Interface mutations in a minibinder against a bacterial FecR domain-containing protein

This site posed two chemical problems at once. One part was a strand edge and loop, with exposed backbone groups among charged side chains. The other was a helical surface of leucine, alanine and aromatic residues bordered by lysine and arginine. A 72-residue minibinder had to satisfy the polar groups while covering the nonpolar ones. All structures and effects described here came from prediction, and none was confirmed by experiment.

Target sequence: MDKNGALTKTTKAAVLRDVLNGVIPQRMSVNGNLSINLQKGEQVVWAFPGSKYLEDKTRRQFVGSSQGVSVRVLKGVYYRVGAFKGHAVENTERVHVDTGMVIVTTKNIYFAGPQKSVRLPYSKIISFEPYSDGIGVMRDAATAKPQIFVTGDGWFTYNLVTNLSQI

Starting binder sequence: ELIKISPKEFVESQLKSLKKYKDKVPKKLSDKIEKIIKVVEKELEKGEISEEVFFPLQRLAMEVFVEFEESQ

The binder's N-terminal loop lay along target residues 129 to 133, while its first and third helices faced the helical surface. Each mutant was made from, and compared with, the best design so far, called the current lead. Residues belong to the binder unless assigned to the target.

The first mutant combined Pro7 to Met with Gln58 to Glu. Pro7, in the first helix, had grazed target Arg80, and Gln58, in the third, had hydrogen bonded to target Asn159 and Thr162. Predicted affinity decreased sharply. Met7 rested on target Tyr79, but Glu58 lost the hydrogen bonds. A carboxylate held near the interface without a partner may have been costly.

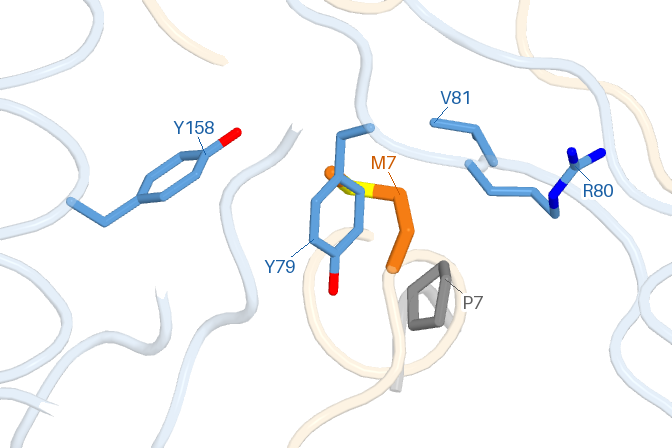
Pro7 to Met near target Tyr79 and Arg80, with the old side chain gray, the new one orange and target residues blue. The close-ups each come from a single predicted structure, whose polar contacts are dashed; the text goes by what most predictions agree on, which may be fewer bonds.

The second mutant carried Ile5 to Phe, Gln58 to Tyr, Glu63 to Phe and Glu70 to Arg. Ile5 had lain against target Pro130 and Tyr131, Glu63 had brushed target Leu20, and Glu70 had formed a salt bridge with target Arg17. A large decrease in predicted affinity followed, and no reliable complex emerged. Arginine facing arginine was a plausible cause, as was crowding by the added rings.

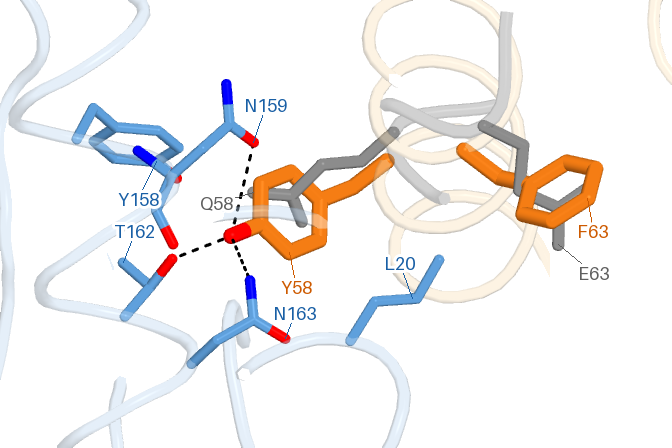
Gln58 to Tyr and Glu63 to Phe, with target Leu20, Asn159 and Thr162.

Glu51 to Arg was paired with Met62 to Phe. Glu51 had touched target Val71, while Met62 had nestled among target Leu16, Leu20, Trp155, Asn159 and Asn163. Predicted affinity decreased steeply, and the binder's placement became uncertain. A rigid ring may not have fitted where flexible methionine did, although the charge reversal could also have contributed.

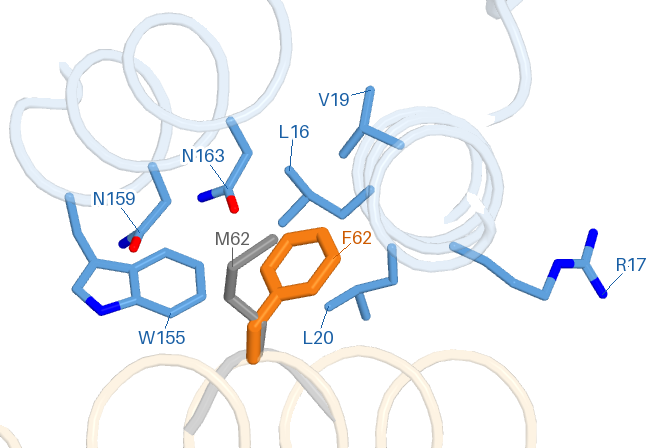
Met62 to Phe, overlaid on the earlier design's pose, among target Leu16, Leu20 and Trp155.

Pro7 to Met returned alongside Val66 to Ile, at a position that had contacted target Ala13, Leu16 and Arg17. Predicted affinity was essentially unchanged, and the starting design remained the lead. Ile66 kept valine's partners, and Met7 met target Pro130. This tolerance of Met7 pointed to Glu58 as the likelier liability in the first mutant.

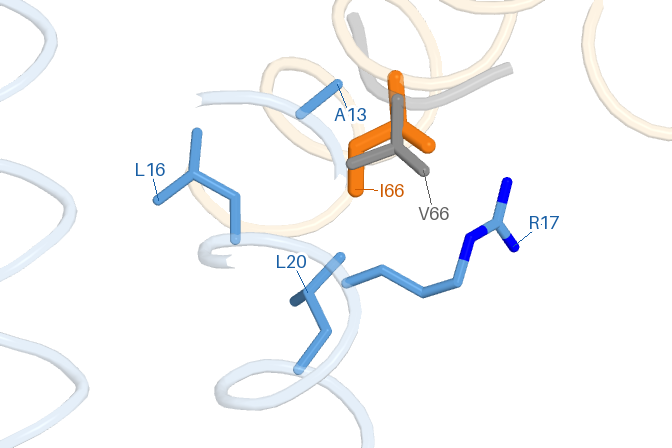
Val66 to Ile beside target Ala13, Leu16 and Arg17.

The fifth mutant joined Val66 to Leu with Glu69 to Phe, whose glutamate had lain against target Lys9 and Ala13. The pair greatly decreased predicted affinity and gave no dependable pose. Leucine branches differently from valine and isoleucine, and phenylalanine removed an acid near a lysine, so either could have been responsible.

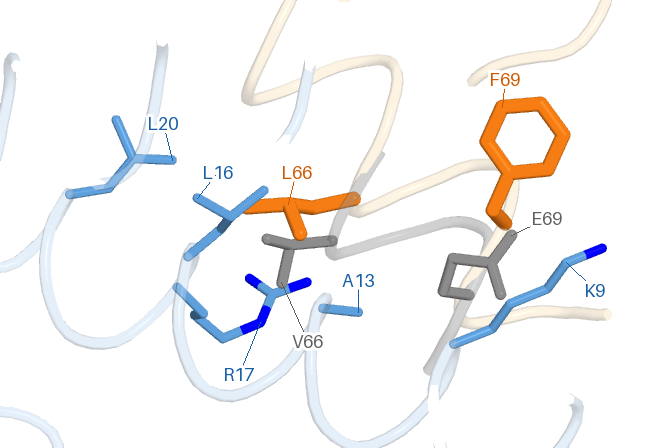
Val66 to Leu and Glu69 to Phe, with target Lys9, Ala13 and Leu16.

In the N-terminal loop, Leu2 to Asn accompanied Ile5 to Leu. Leu2 had contacted target Tyr131 and Val150, and Ile5 had made a backbone hydrogen bond to target Pro130. Predicted affinity increased, and this mutant became the current lead. Asn2 hydrogen bonded to target Asp133 and made backbone hydrogen bonds involving target Arg94 and Asp133, while Leu5 preserved the bond to Pro130. A small amide apparently suited this polar corner, though the mutations were not tested separately.

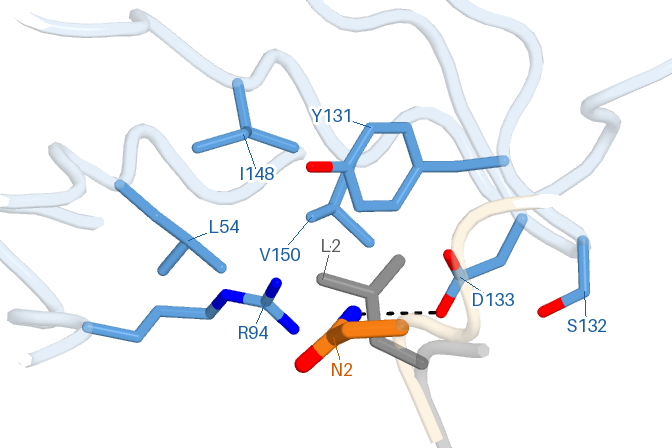
Leu2 to Asn among target Arg94, Tyr131, Asp133 and Val150.

Leu5 to Lys, Phe10 to Glu, Ala61 to Met and Glu70 to Asp came next. Leu5 and Phe10 had both covered target Pro130, with Phe10 also reaching target Tyr158. Ala61 had skimmed target Trp155, and Glu70 had paired with target Arg17. Predicted affinity decreased markedly, with no trustworthy pose. Placing charges on the nonpolar patch around Pro130 was a likely cause.

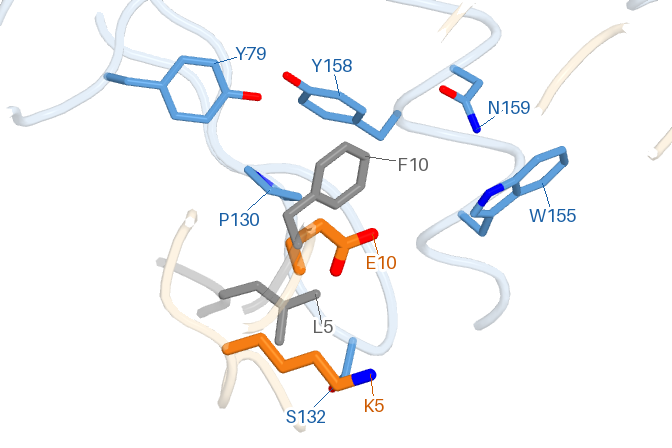
Phe10 to Glu and Leu5 to Lys, overlaid on the earlier design's pose, near target Pro130 and Tyr158.

The eighth mutant comprised Tyr21 to Arg, Phe54 to Tyr, Gln58 to Asn and Val66 to Ile. Tyr21 had made no lasting contact, Phe54 had leaned on target Tyr79, and Gln58 and Val66 had held their original partners. An increase in predicted affinity made this the current lead. The Tyr54 hydroxyl offered a possible explanation, since this residue now hydrogen bonded to target Tyr158. Arg21 stayed clear of the target and Ile66 matched valine's contacts. Asn58 only grazed target Asn159, so glutamine's hydrogen bonds there appeared dispensable.

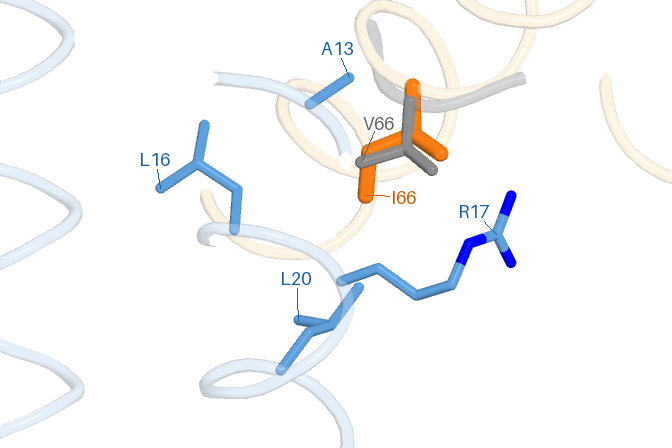
Val66 to Ile against target Ala13, Leu16, Arg17 and Leu20.

Glu1 to Asn, Ile3 to Ala, Pro7 to Leu and Tyr54 to Val were then combined. Glu1 had lain loosely by target Ser132 and Asp133, Ile3 had bonded to that serine through the backbone, Pro7 had touched target Tyr79, and Tyr54 had bonded to target Tyr158. Predicted affinity decreased. Asn1 and Ala3 both bonded to Ser132, and Leu7 reached target Tyr79 and Val81. Val54 touched target Val73 but could not supply tyrosine's hydrogen bond, which may have outweighed the additions.

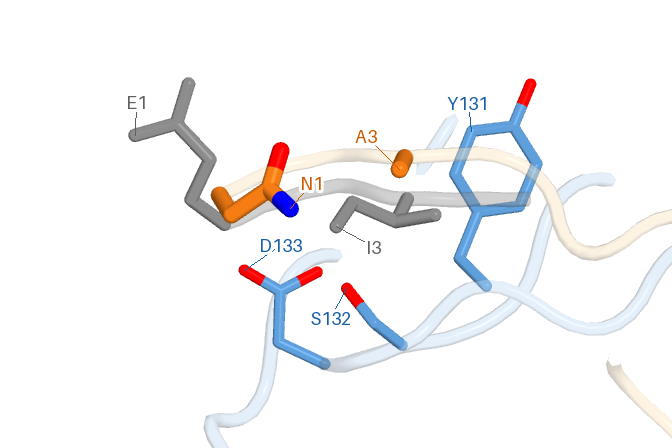
Ile3 to Ala and Glu1 to Asn beside target Tyr131, Ser132 and Asp133.

The tenth mutant altered the third helix with Phe55 to Ala, Arg59 to Tyr, Phe65 to Leu and Glu69 to Val. Phe55 had contacted target Val73, Arg59 target Leu20, and Glu69 target Lys9 and Ala13. Phe65 had spanned target Lys12, Ala13, Leu16 and Trp155. The decrease in predicted affinity was large, and the pose was unresolved. Shrinking both phenylalanines probably removed much nonpolar contact.

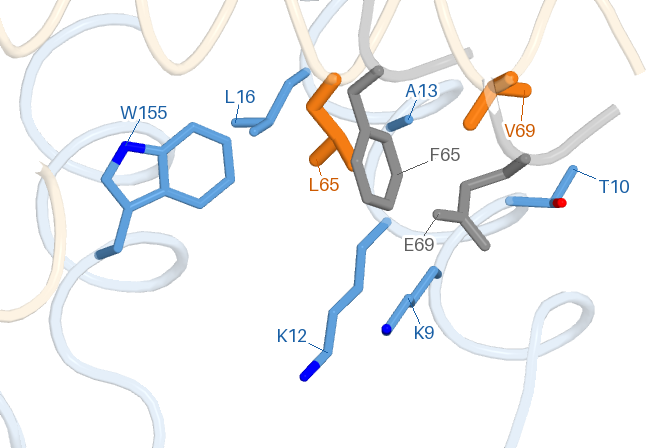
Phe65 to Leu and Glu69 to Val, with target Lys9, Ala13, Leu16 and Trp155.

Another mutant brought together Ile3 to Ser, Phe10 to Ile, Phe55 to Tyr and Phe65 to Trp. These positions had engaged, respectively, target Ser132, Pro130 and Tyr158, Val73, and the patch around Trp155. Predicted affinity decreased substantially. Ser3 kept its backbone pairing, Tyr55 added target Leu74, and Trp65 retained its neighbours, but Ile10 traded Tyr158 for target Tyr79. Hydrogen bonds from Asn2 to target Arg94, Gln14 to Trp155 and Tyr54 to Tyr158 disappeared, suggesting that the altered shapes disturbed the surrounding fit.

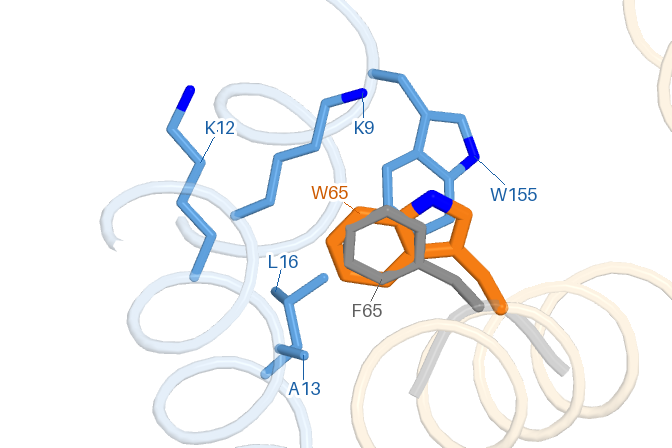
Phe65 to Trp beside target Lys12, Ala13, Leu16 and Trp155.

The twelfth mutant contained Glu1 to Tyr, Lys4 to Tyr, Glu69 to Trp and Glu70 to Met. Lys4 and Glu70 had formed salt bridges with target Glu129 and Arg17, while Glu1 had sat near target Asp133 and Glu69 against target Lys9 and Ala13. These mutations decreased predicted affinity, and the pose shifted. Tyr4 settled on target Arg94 and Tyr131, and Trp69 and Met70 spread along the target's N-terminal segment. This packing apparently did not repay the loss of the salt bridges and of Asn2's hydrogen bonds.

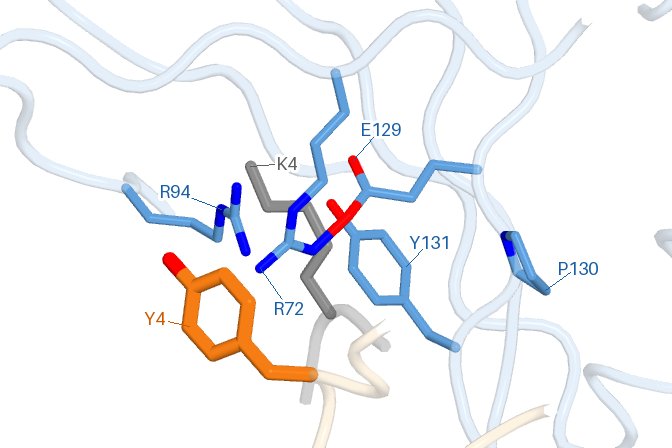
Lys4 to Tyr near target Arg94, Glu129 and Tyr131.

Asn2 to Asp was tested with Phe10 to Lys, Tyr54 to Phe and Glu70 to Leu. Asn2 had bonded to target Arg94 and Asp133, Phe10 had covered target Pro130 and Tyr158, Tyr54 had bonded to Tyr158, and Glu70 had paired with target Arg17. Predicted affinity showed a steep decrease. Asp2 gained a salt bridge to Arg94 but lost the bonds to Asp133, perhaps through repulsion. Neither Lys10 nor Phe54 engaged Tyr158, and Leu70 offered only packing, leaving several candidate causes.

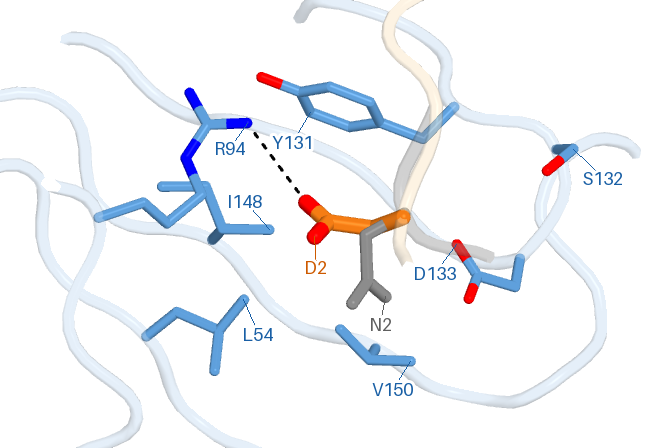
Asn2 to Asp among target Leu54, Arg94 and Asp133.

Glu52 to Arg and Phe55 to Lys changed one residue with no stable target contact and another that had rested on target Val73. Predicted affinity decreased. Neither new side chain held on to the target, so loss of the ring's nonpolar contact was the simplest explanation.

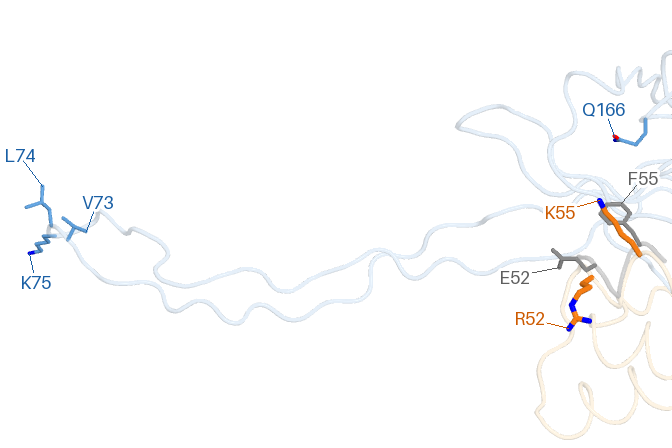
Phe55 to Lys and Glu52 to Arg near target Val73, Leu74 and Lys75.

The fifteenth mutant carried Glu1 to Asp, Ile3 to Lys, Pro7 to Lys and Ala61 to Gly. Glu1 and Ala61 had only brushed the target, Ile3 had bonded to target Ser132, and Pro7 had touched target Tyr79. Predicted affinity increased, and all four mutations passed into the current lead. Lys3 kept the backbone bonds, Leu5 gained contact with Ser132, and Met62 regained target Leu16, possibly reflecting closer seating. The mutated residues' own contacts did not explain the gain: Lys7 had none that persisted, and Asp1 lay near the like charge of target Asp133.

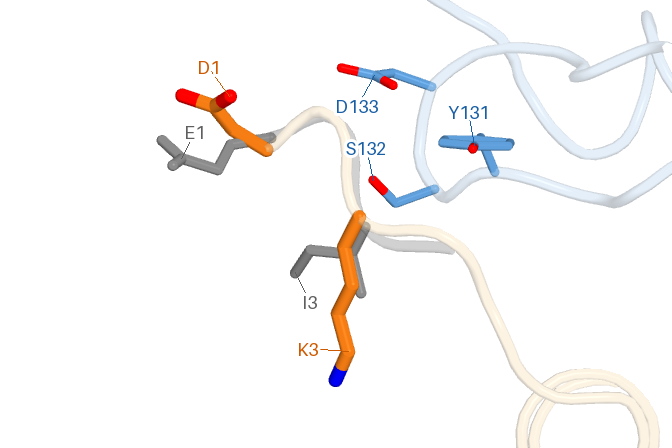
Ile3 to Lys and Glu1 to Asp beside target Ser132 and Asp133.

Lys3 to Ile was combined with Glu63 to Met. Lys3 had bonded to target Ser132, and Glu63 had skirted target Leu20. The result was a decrease in predicted affinity. Both positions kept their contacts, and only Leu5's packing on Ser132 was lost, so the cause remained unclear.

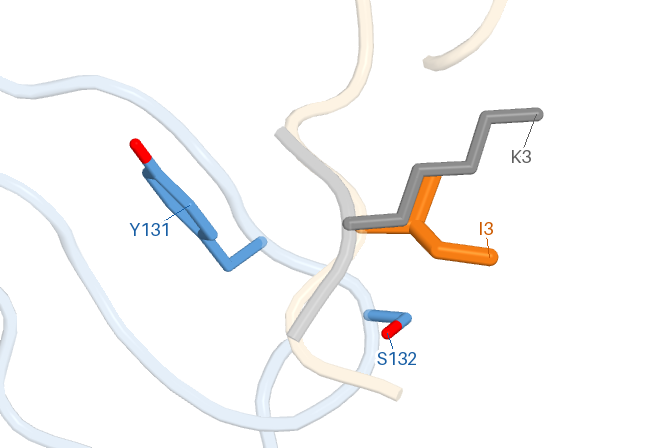
Lys3 to Ile beside target Tyr131 and Ser132.

The seventeenth mutant comprised Asp1 to Met, Lys4 to Gln, Glu63 to Leu and Phe65 to Tyr. Asp1 had neighboured target Asp133, Lys4 had paired with target Glu129, Glu63 had grazed target Leu20, and Phe65 had covered target Leu16 and Trp155. Predicted affinity decreased strongly. Gln4 hydrogen bonded to target Tyr131, Leu63 packed against Leu20, and Tyr65 kept its neighbours. However, the salt bridge vanished, as did bonds from Asn2 to target Arg94 and from Arg59 to the Leu20 backbone. Those losses, or a hydroxyl in a largely nonpolar patch, may have been responsible.

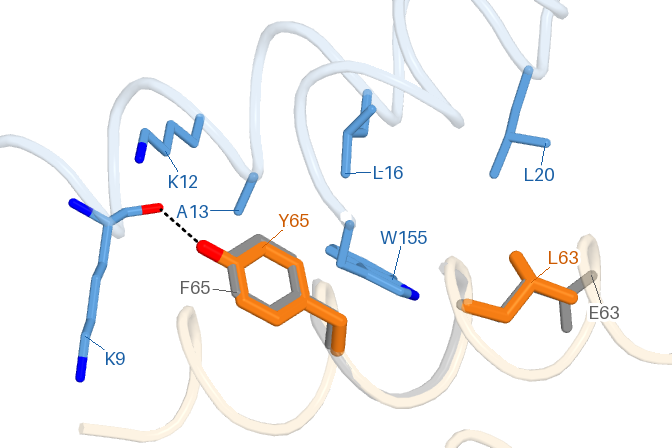
Phe65 to Tyr and Glu63 to Leu, with target Leu16, Leu20 and Trp155.

The fifteenth mutant was the best overall, accumulating the mutations of the sixth and eighth. Its interface was modelled with confidence, and its predicted affinity was far above that of the starting design.

Final binder sequence: DNKKLSKKEFVESQLKSLKKRKDKVPKKLSDKIEKIIKVVEKELEKGEISEEVYFPLNRLGMEVFIEFEESQ

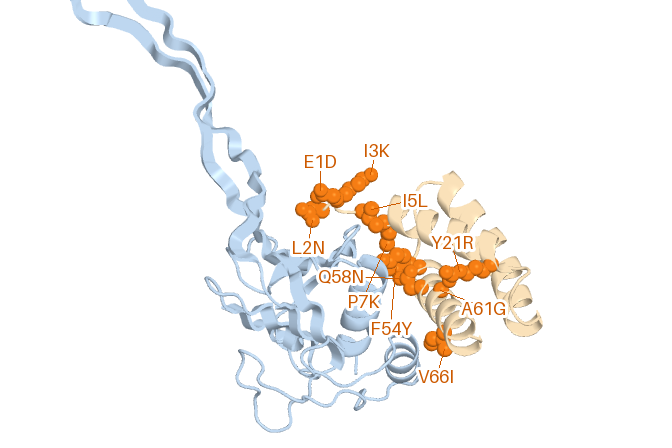
The final complex, with the target pale blue, the binder pale orange and side chains that differ from the start as orange spheres.

The predictions favored an N-terminal loop whose backbone bonded to target Ser132 and Pro130, with a neutral amide at position 2 beside target Arg94 and Asp133, lysine at 4 facing target Glu129, and an aliphatic residue at 5. On the helices, they favored Phe10 over target Pro130 and Tyr158, Gln14 and Tyr54 bonding to target Trp155 and Tyr158, and a ring at 55. Met62, Phe65 and valine or isoleucine at 66 covered the surface around target Leu16, flanked by Arg59 at target Leu20 and Glu70 at target Arg17.

Because mutations came in groups, these preferences remained inferences. The predictions argued against charges at positions 5, 10 and 58, against reshaping Met62 or Phe65, and against trading the salt bridges or hydrogen bonds of positions 2, 4, 54 and 70 for extra hydrophobic bulk.